User: The target is the flagellar protein FliS from Rhodobacterales.

Target sequence: MYIQDQKVHFNDVSDPHTTILIVMKELNKSLRKIADPANPASKVRTEFSKAFTSNYILQSSLDFANGGEIAENLYRLYEYCRQQLLKAFARRTDHNLGTCIVLLDEIIQAWEGIGDKKEG

Starting nanobody, numbered sequentially: QVQLQESGGGLVQPGGSLRLSCAASGDISRILVVGWYRQSPGKQRELVATITSRGSTNHVYSVKGRFTISRENAKNAWYLQMNSLKPEDTGVYYCHAFLADFENSWGQGTQVTVSS

Modelled complex:
Amino acid sequence: MYIQDQKVHFNDVSDPHTTILIVMKELNKSLRKIADPANPASKVRTEFSKAFTSNYILQSSLDFANGGEIAENLYRLYEYCRQQLLKAFARRTDHNLGTCIVLLDEIIQAWEGIGDKKEG
Amino acid sequence: QVQLQESGGGLVQPGGSLRLSCAASGDISRILVVGWYRQSPGKQRELVATITSRGSTNHVYSVKGRFTISRENAKNAWYLQMNSLKPEDTGVYYCHAFLADFENSWGQGTQVTVSS
């Protein structure tokens, strides 16, 4: 029997709630940099990779079996954000990343409020 | 189902101020986010600022400290206060609403001209 190397570090287990919050904040930080016309495409190249990755993580994290309408609405929002990112990546200006930014801000605040109550 | 009408554009000298208004009619309860966008001649449309129904705002860097998006207390009008205007702010300013069911509504635009 092979017993070493399958160790789980206790520090490697993250609270899923906190992990999702961090990813939401990282997505929104990248969206703000991408959406600002003062930032040329060369300045924000790595922000696109971060944004697409963060968005994928958020879409993949949804629990449709238990989340119901809330999970469906979040999926629609994340998919909308992905489409606006694709438009911006293609250097189109008819994207609505500004909408994504402020809606994510509100979700982040609501998500933080849930975590704060559980710690209280 | 939601109609938007901009007003308040005009000709102004550099350093001057204008206040744009966006009046909404129809099913206003469906509006989740309002934004101001602008398009200069020969350029692509660009984001200026956004505000949610709960009051969260975002302003692009080039207008931070000069422009302020806000909402009227009665919930059927939004404003863009533009101070310290520059020639590069010249363009057509559009009001945009992001609606429930992910629909979009656009106004027809109002011209802002900052003459040097």

Advisor: All structures and binding outcomes here are computed predictions, and none is an assay result.

User: What does the mutation V33Y do in the nanobody's CDR1?

Advisor: The design is predicted to bind more weakly than the start. V33 rests against the target's T99, V102 and L103, a mostly nonpolar patch. With tyrosine, the model cannot place the nanobody reliably, so the ring may simply be too large. V33 stays.

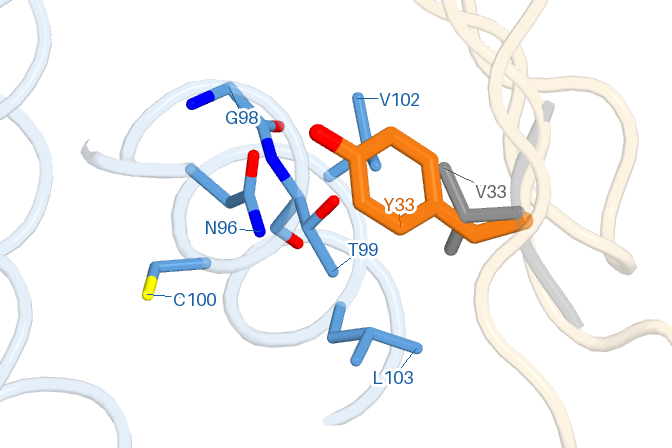
V33Y laid onto the earlier pose near the target's T99, V102 and L103, with the old side chain gray, the new one orange and target residues blue. Each close-up shows one of several predicted models, with close polar atoms joined by dashes; only those that persist from model to model count as bonds in the text.

User: What about T50N, in CDR2?

Advisor: Computed binding goes up, making this the best design so far. T50 lay against the target's G98 and V102. Asparagine keeps the V102 contact and hydrogen-bonds to the backbone of G98, although the binder's L47 loses touch with that glycine. Having no side chain, glycine leaves its backbone accessible, which probably suits a small amide.

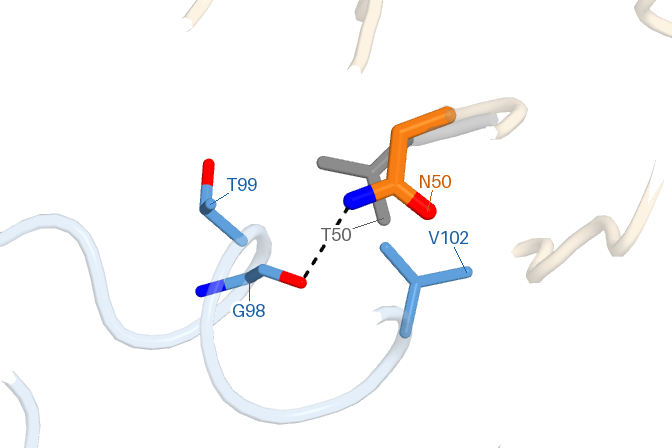
T50N beside the target's G98, T99 and V102.

User: And N50K, on that new design?

Advisor: It is far less likely to bind, by the model. No trustworthy complex emerges, so the new contacts are unknown. A long, charged lysine is plausibly a poor substitute where asparagine fits between the target's G98 backbone and V102. N50 is kept.

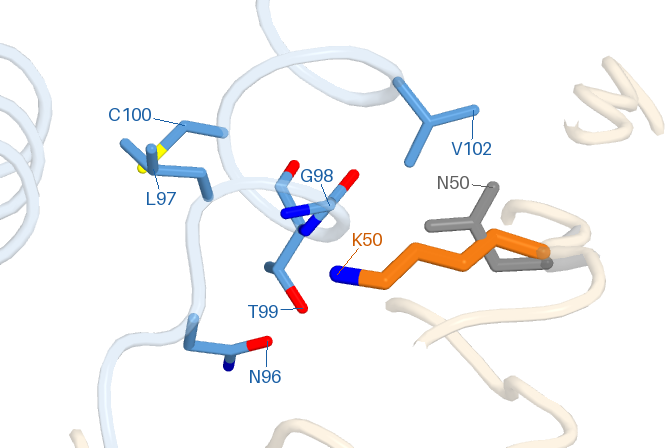
N50K laid onto the earlier pose, near the target's G98, T99 and V102.

User: How does V33A fare?

Advisor: Predicted affinity is lower, so valine remains. Alanine only grazes the target's V102 and no longer reaches T99 or L103. CDR2 adjusts too: the binder's T52 meets L103 and its S56 bonds to Q109, but T52 loses its hydrogen bond to the target's E106 and S56 its contact there. With tyrosine also disfavored, the site seems to need something near valine's size.

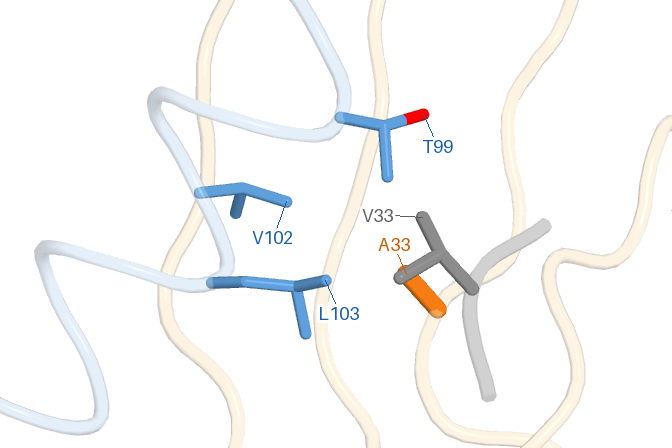
V33A facing the target's T99, V102 and L103.

User: What happens with F102Y, in CDR3?

Advisor: This design is predicted to bind more tightly and becomes the best design so far. Both rings lie against the target's R76 and Y80, so the contacts do not explain the gain. Tyrosine keeps the aromatic surface and adds a hydroxyl, which might suit those partly polar neighbors.

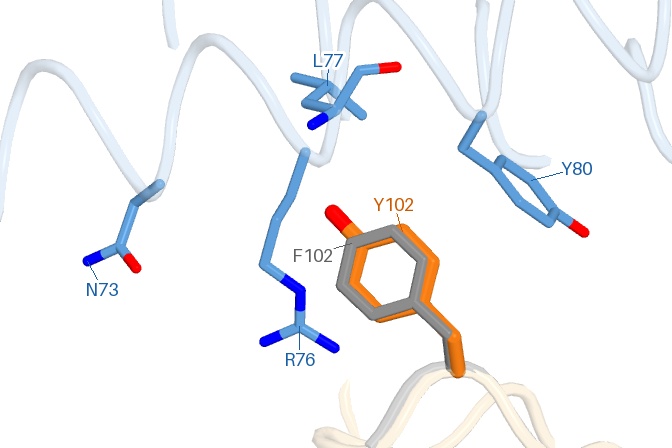
F102Y among the target's N73, R76, L77 and Y80.

User: What does N58G do in CDR2?

Advisor: Computed binding drops sharply. N58 hydrogen-bonds to the target's R32 and touches its V102, whereas glycine holds no lasting contact. Removing the side chain likely empties a useful spot, and may also loosen the binder's backbone. The mutation is dropped.

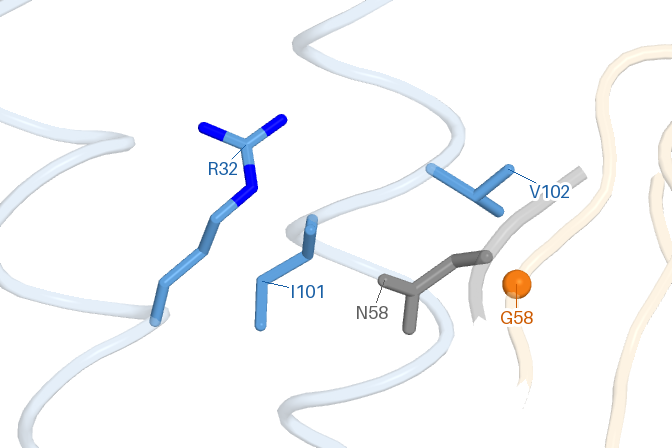
N58G near the target's R32, I101 and V102.

User: And R54E, in the same loop?

Advisor: The design is predicted to bind much more weakly, so R54 stays. That arginine lies against the target's E106, and with glutamate the model finds no dependable pose. Replacing a positive charge with a negative one beside an acidic residue probably causes repulsion.

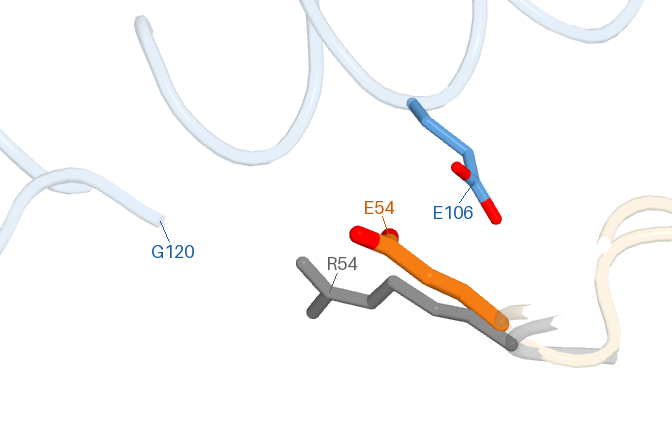
R54E laid onto the earlier pose, with the target's E106 and G120.

User: What about A100T, in CDR3?

Advisor: Predicted affinity is essentially unchanged. A100 only brushes the target's R76, and threonine makes no consistent contact, which suggests this position contributes little. The best design so far keeps alanine.

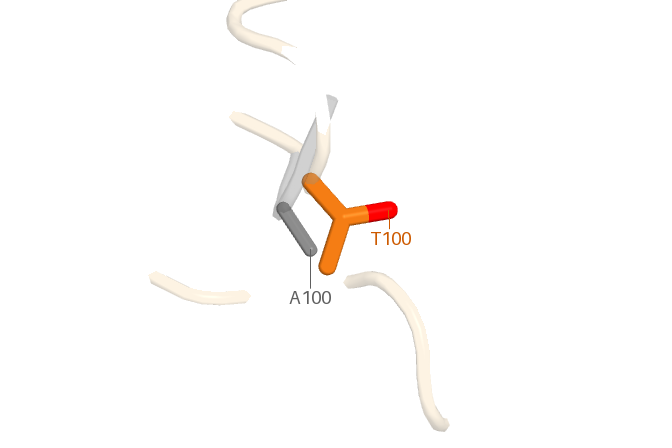
A100T, with no target residue close enough to be drawn.

User: How does T52S, in CDR2, turn out?

Advisor: Computed binding rises greatly, and this is now the best design so far. Like threonine, serine touches the target's V102 and E106 and hydrogen-bonds to E106. The differences lie nearby: the binder's R54 gains a backbone hydrogen bond to E106, and its S56 moves its contact and hydrogen bond from E106 to the target's D105. Shedding a methyl group may let the loop settle better against this acidic stretch of helix.

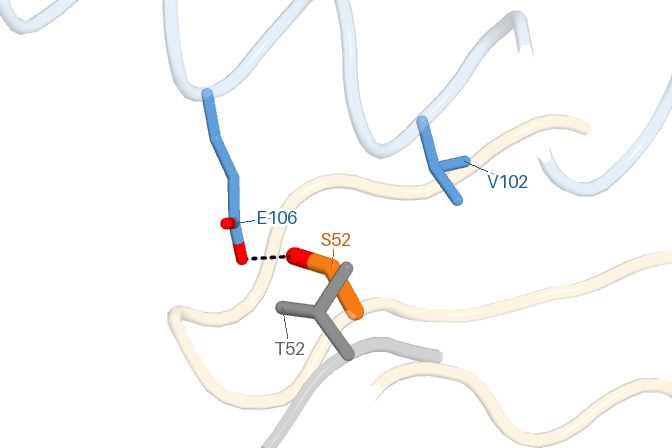
T52S beside the target's V102 and E106.

User: What does N58R do?

Advisor: Predicted affinity is much lower, and the mutation is not kept. In the best design so far, N58 bonds to the target's R32 and touches I101. Arginine keeps the I101 contact but bonds to the backbone of A35 instead, while the binder's Y61 loses its backbone hydrogen bond to the target's D36. A positive charge near R32 may be unwelcome and could displace the neighboring framework.

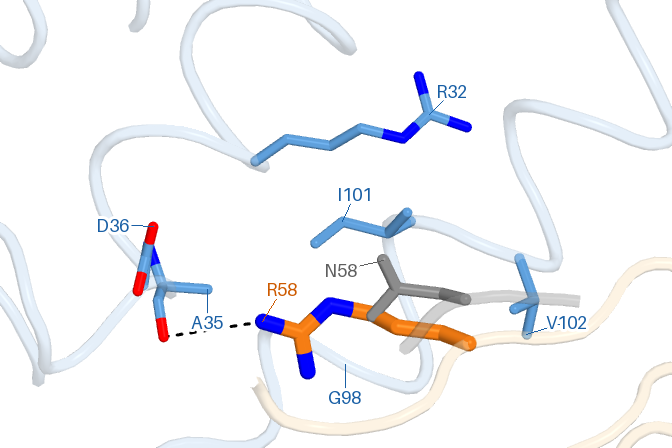
N58R near the target's R32, A35, D36 and I101.

User: And N104R, in CDR3?

Advisor: By the score, it is far inferior, so N104 stays. Arginine makes fuller contact with the target's N96, which asparagine hardly reaches, but the bond from the binder's Y61 to the target's D36 again disappears. Accommodating the long side chain may shift the nanobody at a cost elsewhere.

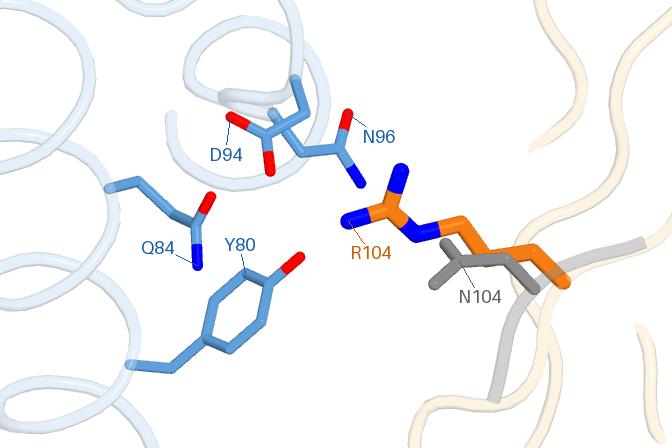
N104R near the target's Y80, Q84, D94 and N96.

User: What comes of S56L, in CDR2?

Advisor: Computed binding holds about level, and serine is retained. S56 hydrogen-bonds to the target's D105 and Q109. Leucine cannot make those bonds but lies against D105 and E106, so the added surface may offset their loss.

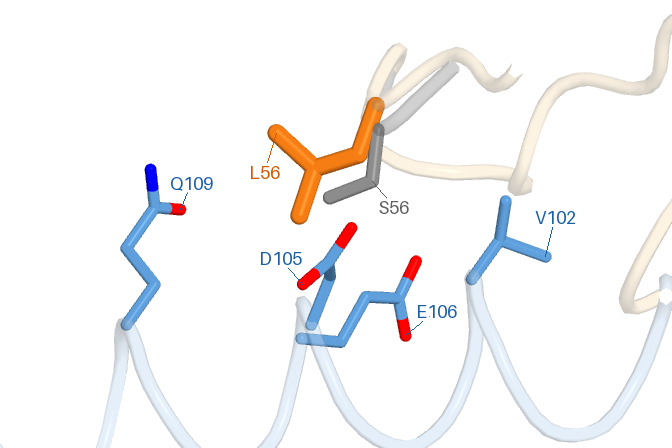
S56L beside the target's D105, E106 and Q109.

User: What about N58F and N104D together?

Advisor: The pair is predicted to bind more tightly, and both mutations enter the best design so far. F58 gives up the hydrogen bond to the target's R32 and rests against R32 and I101, while the binder's S56 picks up a contact with the target's V102. D104, like the asparagine before it, only skims the target's N96. An aromatic ring can suit both an arginine and a nonpolar isoleucine, but neither mutation appears alone, so the credit cannot be assigned.

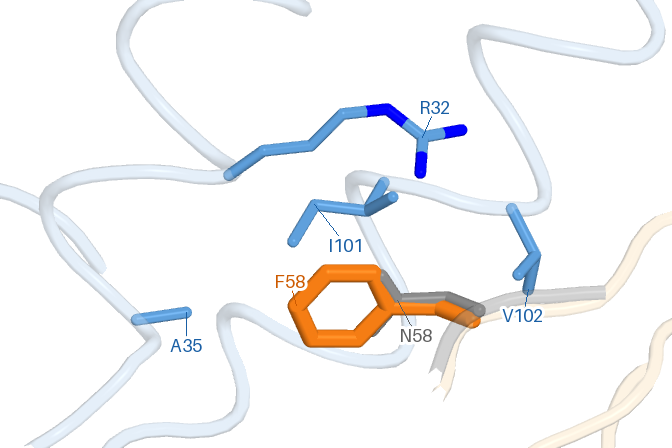
N58F near the target's R32, A35, I101 and V102.

User: And N50F combined with F98Y, in CDR3?

Advisor: This design is much less likely to bind, by the model, and neither mutation is kept. F50 touches the target's G98 but loses the backbone hydrogen bond and the V102 contact. Y98 meets the target's Y80, T99 and L103, just as F98 does. The binder's R45 and L47 gain contacts with the target's T93 and H95, while its D101 loses a backbone bond to R76 and its Y102 parts from L77. Bulk at position 50 could be tilting the nanobody, though the new hydroxyl at 98 may also be responsible.

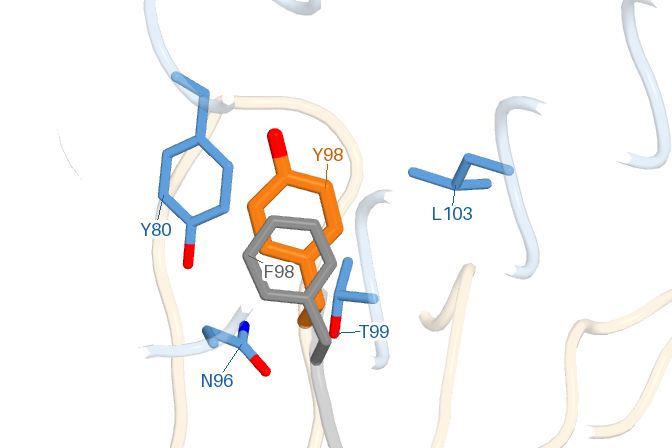
F98Y among the target's Y80, N96, T99 and L103.

User: What does S56R do?

Advisor: Predicted affinity stays about the same. Arginine forms a salt bridge with the target's D105, keeps the hydrogen bond to Q109 and reaches E106, but loses serine's contact with V102. The charge pairing brings no net gain, perhaps because water competes for it. S56 stays.

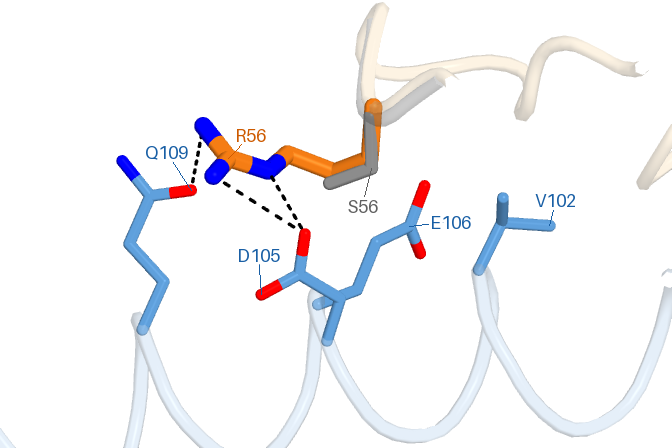
S56R beside the target's V102, D105, E106 and Q109.

User: And S56N?

Advisor: The design is neither superior nor inferior by the score, so serine carries on. Asparagine still touches the target's D105 and bonds to Q109, but lacks the D105 hydrogen bond and the V102 contact. Since leucine and arginine are also tolerated, no single bond here seems essential.

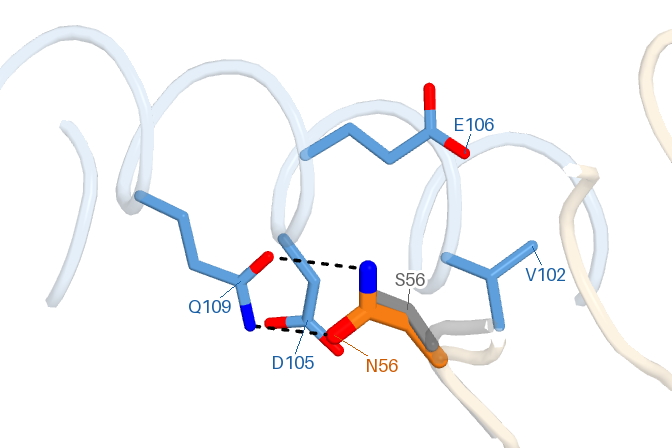
S56N beside the target's V102, D105, E106 and Q109.

User: What happens with V33M and Y102R together?

Advisor: Computed binding falls steeply, and the model gives no reliable arrangement for the complex. Methionine may be too long for valine's place against the target's T99, V102 and L103. The binder's Y102 lies against the target's R76, L77 and Y80 and bonds to the L77 backbone, and arginine would replace that ring with a positive charge beside R76. Either mutation could account for the loss, and both are discarded.

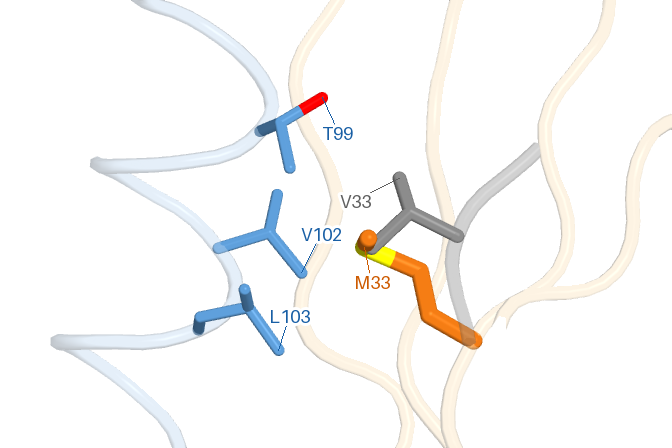
V33M near the target's T99, V102 and L103.

User: Which design is best overall, and what does this target want from a binder?

Advisor: The best carries T50N, T52S, N58F, F102Y and N104D. It is predicted to bind far more tightly than the start, with a confidently modelled interface.

Final sequence: QVQLQESGGGLVQPGGSLRLSCAASGDISRILVVGWYRQSPGKQRELVANISSRGSTFHVYSVKGRFTISRENAKNAWYLQMNSLKPEDTGVYYCHAFLADYEDSWGQGTQVTVSS

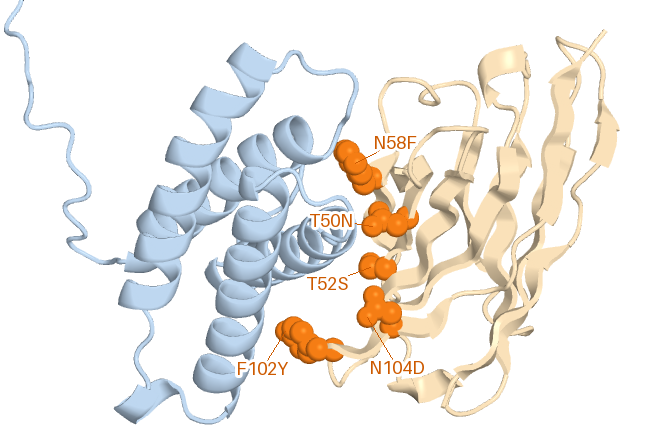
The whole final complex, with the target pale blue, the binder pale orange and the side chains that differ from the start as orange spheres.

The predictions favor compact side chains against the target helix running from G98 to E106. On the binder, that means valine at 33 for the T99, V102 and L103 patch, asparagine at 50 for the G98 backbone, and serine at 52 bonding to E106, with arginine at 54 beside that same acid.

Aromatic rings flank this center. The binder's F98 meets the target's Y80, T99 and L103, and its Y102 covers R76, L77 and Y80. Its F58 lies against the target's R32 and I101, though that mutation is favored only as a pair with N104D. The backbone bond from the binder's Y61 to the target's D36 also looks worth preserving. Binder position 56 tolerates varied side chains, and 100 takes alanine or threonine.

The predictions disfavor tyrosine or alanine at binder position 33, lysine at 50, glutamate at 54, glycine or arginine at 58, and arginine at 104. N50F with F98Y and V33M with Y102R are disfavored as pairs, with their individual effects unresolved.